Side-chain edits in a minibinder against a DUF2877 protein

An arginine, the first of an adjacent pair on one helix, is the landmark of this site on the target, a DUF2877 domain-containing protein from Sphingomonadales. None of these binders has been made or tested, and all structures and binding effects are predictions.

Target sequence: MAYGESYPVELPRPIPGGYGNRLFLFVIRRMATAGVNDAHAANAMLGAFGKSYRRPLVLMRAMMLELARAASRKILVAPCCCARMTADEAAIMQAVGDALRDPHTAFDNVSGLLGNDDALGALTCLQAVAQAHSDLGRPLDLYAAS

Starting binder: SAIKDLAKFAIETAMKALSEPGLSDEEIDEKALEAFQKVLEKIRKLPISGDIDLMRKRVYKILEAVMMIADKALGEGEDYTEEELMDYIFNN

Folding the sequences together gives this model.
């Protein structure tokens, strides 16, 4: 399905609160549109994590490539400036927020996102990304302050 | 154990790929990513229930060990032996 052909009317959730969550979504949107080596994504990670930026960046790249490999359906992302999320973006945000605390729920969400049960690789990446963000002081949880 | 074998595989794969002289920063990141992808190939074949619980505790440390090897290649890290990296993965 082409990105702009029939953009889902359903942008059901505003972007989440919290710097880590907004960074994560921004990087996903950049990498989905411009590739995993996108310089804007790398600059955002550098801005957020300073000299420690490489670990979370490489993990984000691994996550995006694994999602692309495993997906049997088109995963729809909104433009970087969009203040709301697609259903697919919301599923990714929910899965990364659950990845460490409730990995079975995260697995199920990822399976739905991918359109199949080949979700263990993607879950692994989500867990690693969540842990790296938490270790570096910008945790990825669903209930950021507000 | 299966997770111990995965850890050894990850370390050996990363050391082989990242020991070449003259790698650029971009090449080092790419080889680290490729090592992660090879680890993910093995992870995808593991039993789901055991893997989910075990993965939270050890797989992040396995991937972190790959990045420690990459840090050495960047000139920013220490030269850890395989034994030291295995200890990091399983005794922290």
């Amino acid at each position: 399905m082409a990105y702009g052909e029939s953009y889902p009317v359903e942008l059901p959730r505003p972007i989440p609160g919290g710097y880590g969550n907004r960074l994560f979504l921004f990087v996903i949107r950049r990498m989905a549109t411009a590739g995993v080596n996108d310089a804007h994504a790398a600059n955002a990670m550098l801005g957020a994590f300073g000299k420690s930026y490489r670990r979370p960046l490489v993990l984000m790249r691994a996550m995006m490539l694994e999602l692309a490999r495993a997906a049997s359906r088109k995963i729809l992302v909104a433009p970087c400036c969009c203040a709301r999320m697609t259903a697919d973006e919301a599923a990714i945000m929910q899965a990364v927020g659950d990845a460490l605390r409730d990995p079975h729920t995260a697995f199920d969400n990822v399976s739905g996102l991918l359109g199949n049960d080949d979700a263990l690789g993607a879950l692994t990446c989500l867990q690693a990304v969540a842990q790296a963000h938490s270790d570096l002081g910008r945790p990825l949880d669903l209930y950021a302050a507000s | 154990s299966a997770i111990k074998d995965l850890a050894k595989f990850a370390i050996e794969t990363a050391m082989k790929a990242l020991s070449e002289p003259g790698l650029s920063d971009e090449e080092i990141d790419e080889k680290a990513l490729e090592a992660f992808q090879k680890v993910l190939e093995k992870i995808r074949k593991l039993p789901i229930s055991g893997d989910i619980d075990l993965m939270r505790k050890r797989v992040y440390k396995i991937l972190e060990a790959v990045m420690m090897i990459a840090d050495k290649a960047l000139g920013e890290g220490e030269d850890y032996t395989e034994e030291e990296l295995m200890d990091y993965i399983f005794n922290n």

Each variant is built on and compared with the working design, the best so far, beginning with the starting binder.

How would L40F, in binder helix 2, change the interaction with the target?

Result: It is predicted to weaken it. Leu40 rests against target Gly121, Thr124 and Cys125, and phenylalanine keeps only the last two. Its ring may fit less well over the small glycine.

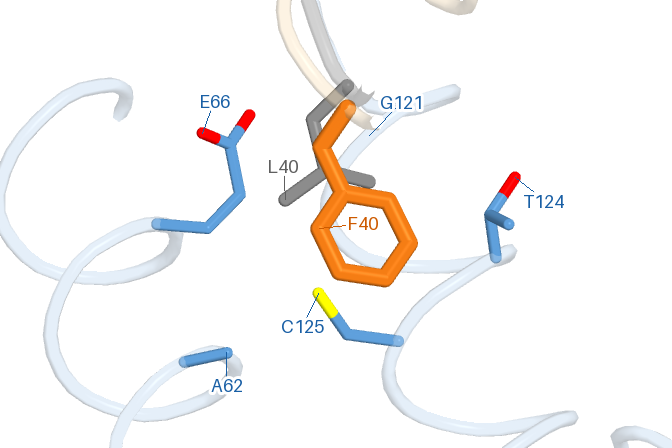
L40F near target Gly121, Thr124 and Cys125, with the old side chain gray, the new one orange and target residues blue. The close-ups each come from a single predicted structure, whose polar contacts are dashed; the description keeps to bonds found in a majority of the models.

In which direction does the loop edit L46V shift predicted affinity?

Result: Neither; modelled affinity is about unchanged. Leucine and valine both just graze target Leu120, so little seems at stake.

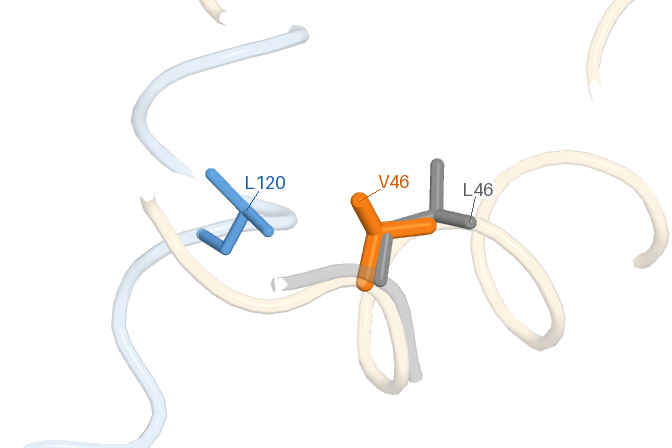
L46V beside target Leu120.

Is predicted binding preserved in the helix 2 variant L33Q?

Result: No, it is greatly reduced in the model. Leu33 nestles against target Arg61, Ala62 and Leu65, while glutamine retains only Arg61. A polar amide probably suits this largely hydrocarbon surface poorly.

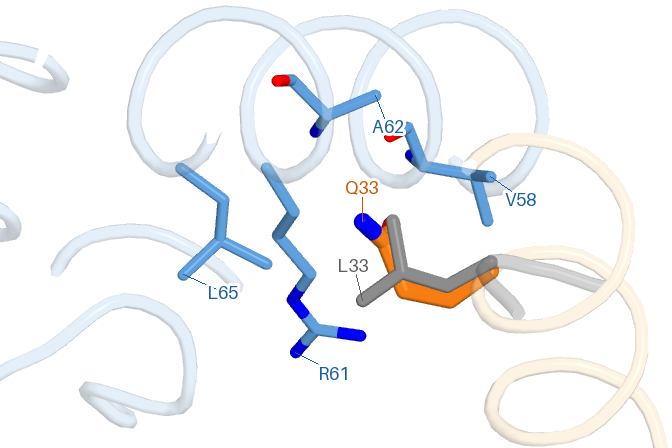
L33Q with target Val58, Arg61, Ala62 and Leu65.

How would R44K, in helix 2, change the interaction?

Result: It is expected to weaken it. Lysine keeps the salt bridge to target Glu66 but no longer lies against target Arg69, whose like charge remains close. Arginine's flat end may be the better partner there. Binder Asp71 also loses its bridge to target Arg55.

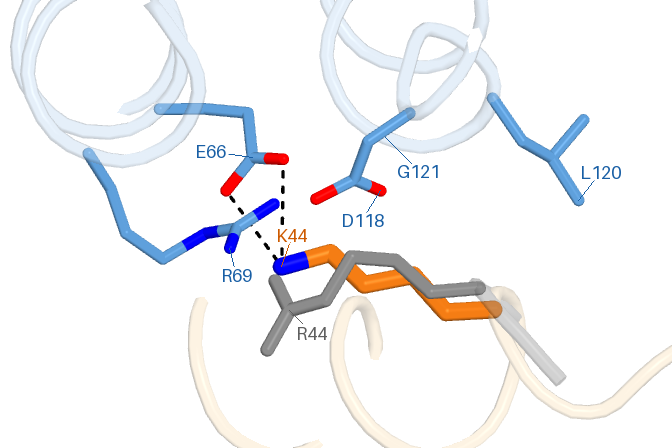
R44K near target Glu66 and Arg69.

Which way does R56F, in helix 3, move computed affinity?

Result: Neither way; the prediction stays about level. Arg56 only brushes target Leu100 and Gln127, whereas phenylalanine settles against target Pro103, Leu120, Leu123 and Gln127. The contacts do not explain why this brings no gain.

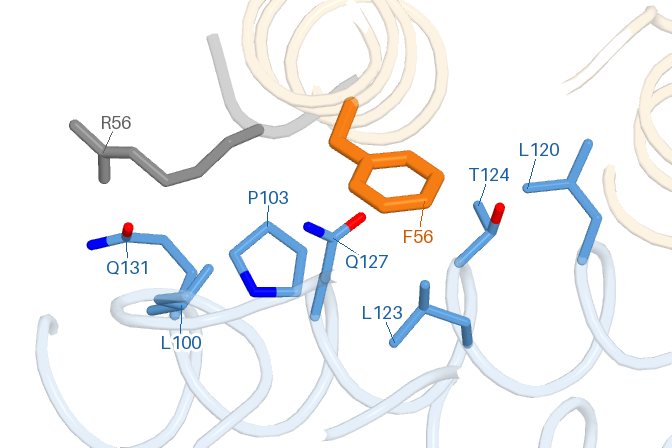
R56F among target Pro103, Leu120, Leu123 and Gln127.

Does the loop variant L46Y preserve modelled binding?

Result: Yes, predicted binding is essentially preserved. Leucine's glancing touch on target Leu120 disappears and tyrosine finds no lasting partner, suggesting a peripheral position.

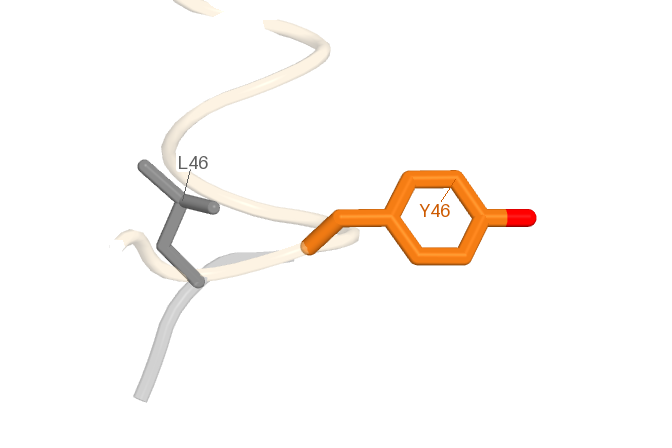
L46Y with the old binder overlaid on the new pose and no target residue near enough to draw.

How would Q37F/Y60D, spanning helices 2 and 3, change the interaction?

Result: It is predicted to weaken it greatly. Gln37 skims target Leu65, while Phe37 leans on both Leu65 and Glu66. Tyr60 lies against target Ala128 and Gln131 and hydrogen-bonds to target Asp135, but Asp60 holds no stable contact. Losing the ring and placing an acid near another may be responsible, though neither edit is tried alone.

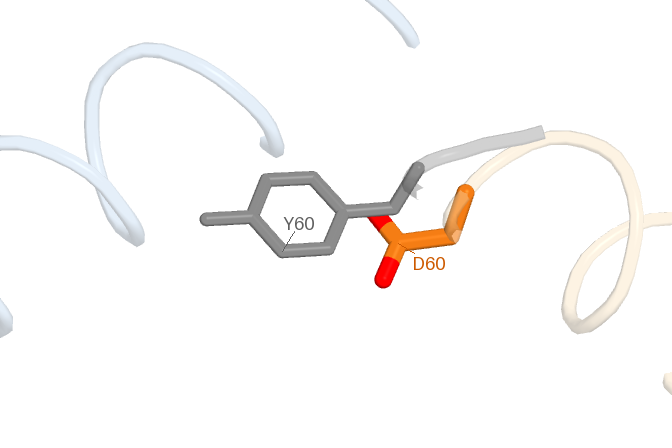
Y60D with the old binder overlaid on the new pose and no target residue within drawing range.

In which direction does L33N shift predicted affinity?

Result: Downward; computed affinity drops sharply. The variant cannot be placed reliably on the target, so its contacts are unknown. As with glutamine, a polar group probably cannot replace leucine against target Arg61, Ala62 and Leu65.

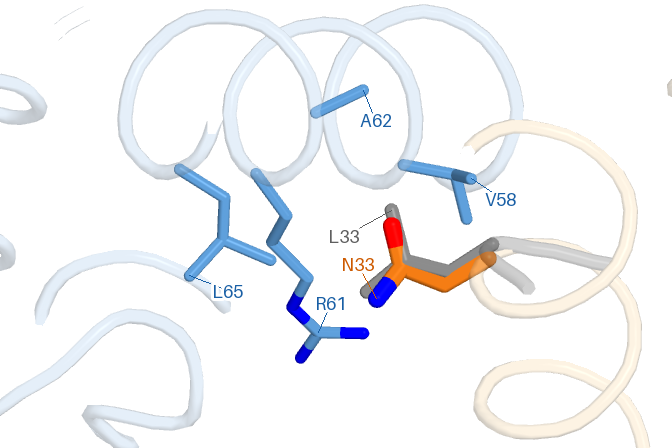
L33N with target Val58, Arg61, Ala62 and Leu65.

Is modelled binding preserved with R44W?

Result: No, a large loss is predicted. Tryptophan still rests on target Arg69 but cannot form the salt bridge to target Glu66. Taken with lysine, this suggests that arginine serves well by supplying both charge and a flat face.

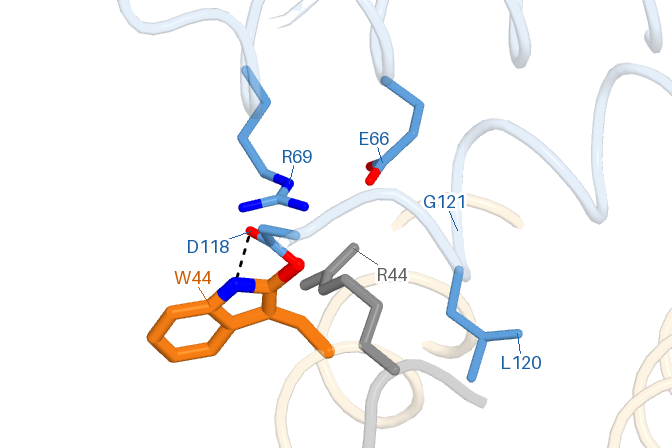
R44W near target Glu66 and Arg69.

How would E64D, in helix 3, change the interaction?

Result: It is predicted to strengthen it, and E64D enters the working design. Both acids form a salt bridge with target Arg55. Elsewhere, binder Phe36 gains target Ala62 and binder Tyr60 gains target Leu100 and Gln127, while binder Leu40 and Asp71 lose target Thr124 and Arg55, respectively. The shorter acid may let the helices seat differently.

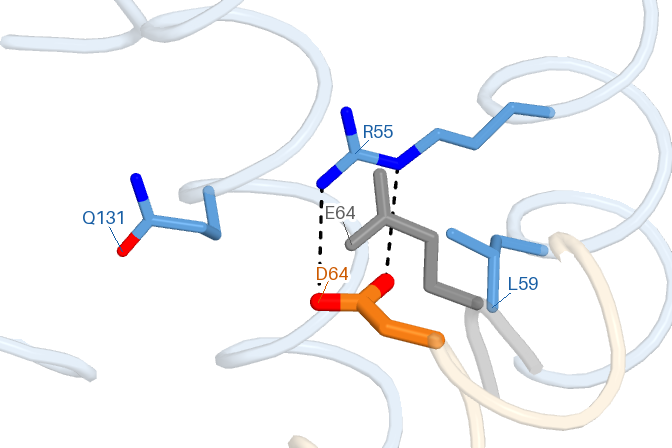
E64D with target Arg55, Leu59 and Gln131.

Which way does F36L, in helix 2, move computed affinity?

Result: Upward; predicted affinity rises, and F36L is carried forward. Both side chains touch target Val58, Leu59 and Ala62. The smaller, more flexible leucine may fit this nonpolar patch more comfortably, though mixed gains and losses elsewhere leave the cause uncertain.

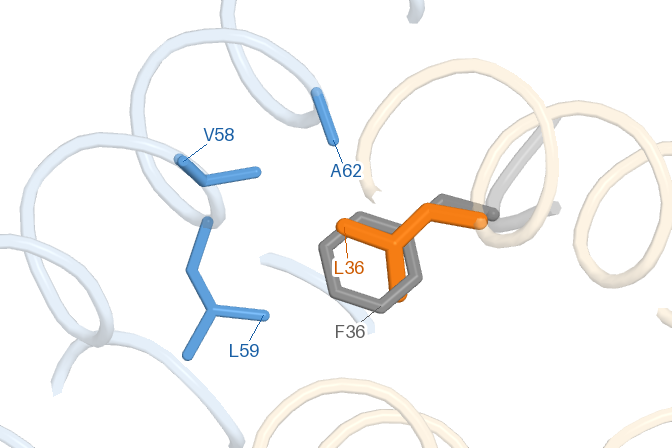
F36L against target Val58, Leu59 and Ala62.

Is predicted binding preserved in the helix 3 variant V59L?

Result: Yes, it is essentially preserved in the model, and the working design keeps valine. Val59 grazes target Thr124, whereas leucine reaches target Leu120. Binder Ile52 meanwhile loses target Pro103, His104 and Phe107, perhaps cancelling any gain.

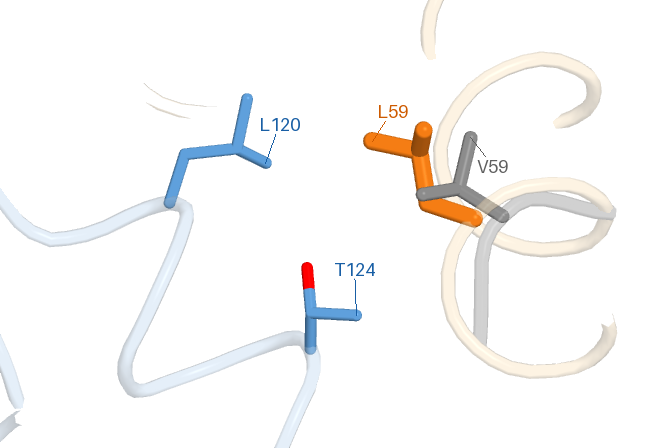
V59L near target Leu120 and Thr124.

How would I43V, in helix 2, change the interaction?

Result: Little change is expected, and isoleucine stays. One carbon smaller, valine holds on to target Leu120 but gives up target Thr124, a contact that appears dispensable here.

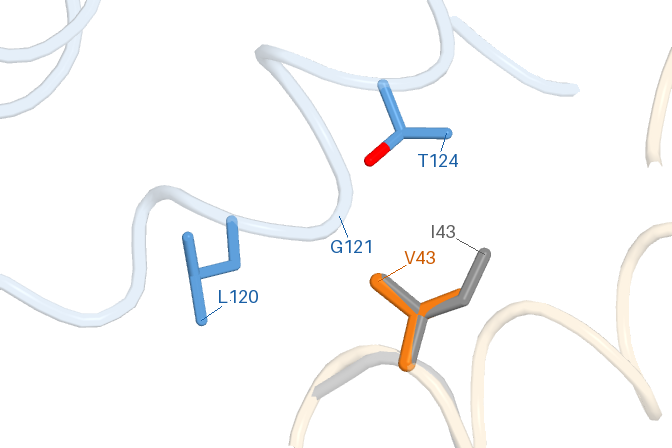
I43V with target Leu120, Gly121 and Thr124.

In which direction does Y60R/L74A, both in helix 3, shift predicted affinity?

Result: Upward; modelled affinity rises, and both edits join the working design. Arg60 lies along target Gln127, Ala128 and Gln131, without tyrosine's contact with target Leu100 or its hydrogen bond to Gln131. Ala74 scarcely reaches target Arg54, where Leu74 rested, and that arginine gains contact with binder Ile28, plus a salt bridge and backbone hydrogen bond with binder Asp25. Alanine may make room for this arrangement, but neither edit can be credited alone.

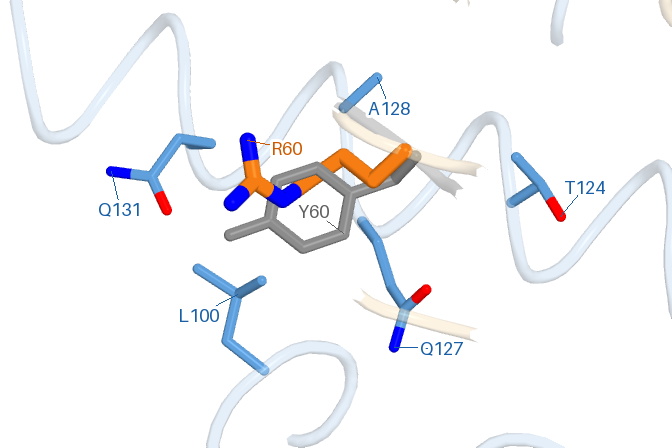
Y60R near target Leu100, Gln127, Ala128 and Gln131.

Does the helix 3 variant L63V/D64L preserve modelled binding?

Result: Yes, predicted binding is about the same, and neither edit is kept. Valine loosens Leu63's contact with target Thr124 and Ala128. Leu64 trades the salt bridge to target Arg55 for contact with target Ala128 and Gln131. Binder Asp71 takes over that bridge, which may compensate.

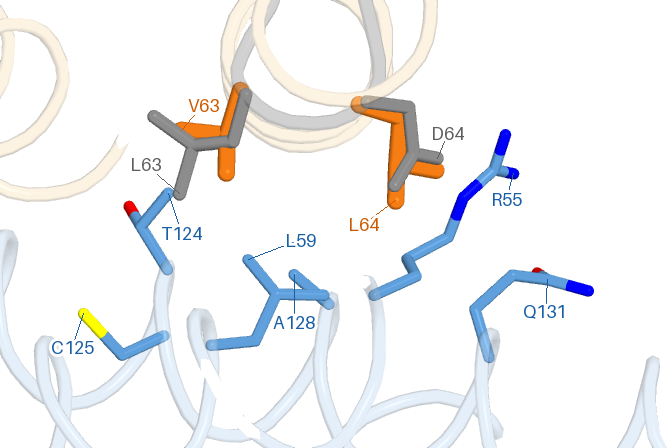
L63V/D64L among target Arg55, Thr124, Ala128 and Gln131.

How would D64Y change the interaction?

Result: The prediction shows little difference, so Asp64 stays. Tyrosine gives up the salt bridge but covers target Arg55, Leu59, Gln131 and Ala132, hydrogen-bonding to the target's Ala132 backbone and Asp135. Binder Asp71 again pairs with target Arg55, and the exchange appears roughly even.

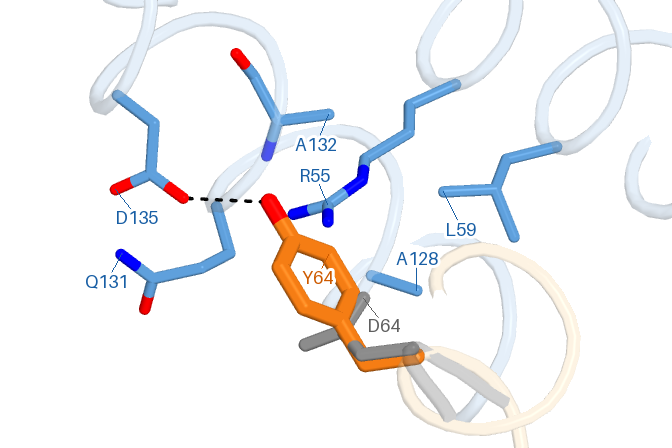
D64Y with target Arg55, Leu59, Gln131, Ala132 and Asp135.

Which way does L40H move computed affinity?

Result: Neither way; predicted affinity holds about steady, and leucine stays. Histidine keeps target Gly121 and Cys125, adds target Ala62 and Glu66, and hydrogen-bonds to the Gly121 backbone, while binder Arg44 loses its bridge to Glu66. That hydrogen bond, impossible for phenylalanine's side chain, may explain why this ring is tolerated, although the working design has also changed since L40F.

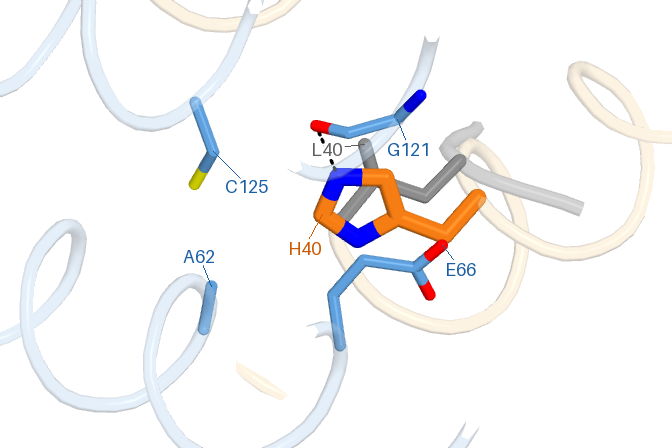
L40H with target Ala62, Glu66, Gly121 and Cys125.

The best design overall carries F36L/Y60R/E64D/L74A. It is predicted to bind far better than the start, with a confidently modelled interface.

Final binder: SAIKDLAKFAIETAMKALSEPGLSDEEIDEKALEALQKVLEKIRKLPISGDIDLMRKRVRKILDAVMMIADKAAGEGEDYTEEELMDYIFNN

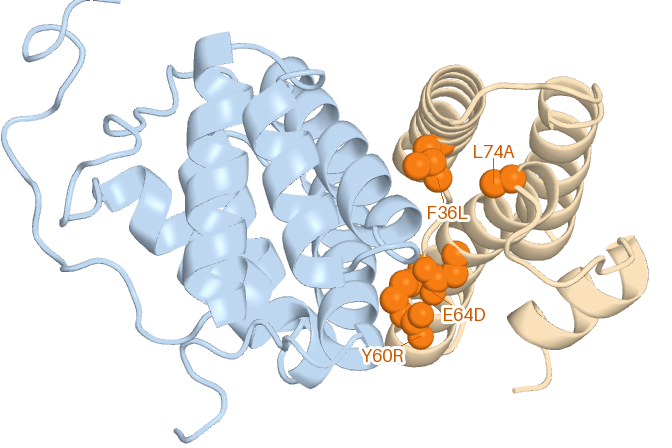
The whole final complex, with the target pale blue, the binder pale orange and side chains that differ from the start as orange spheres.

The predictions favor a nonpolar center with charged partners around it. On binder helix 2, that means leucine at 33 against target Arg61, Ala62 and Leu65, at 36 against target Val58, Leu59 and Ala62, and at 40 over target Gly121 and Cys125, where histidine is also tolerated. Arginine is preferred at binder position 44, beside target Glu66 and Arg69.

On helix 3, they favor Arg60 together with a small Ala74, and aspartate over glutamate at 64, opposite target Arg55, though tyrosine does about as well. Target Arg54 is met by binder acids Asp25, Asp29, Asp71 and Glu76. Binder positions 43, 46, 56 and 59 tolerate the replacements tried. The predictions argue against polar amides at 33, phenylalanine at 40, lysine or tryptophan at 44, and the combination Q37F/Y60D.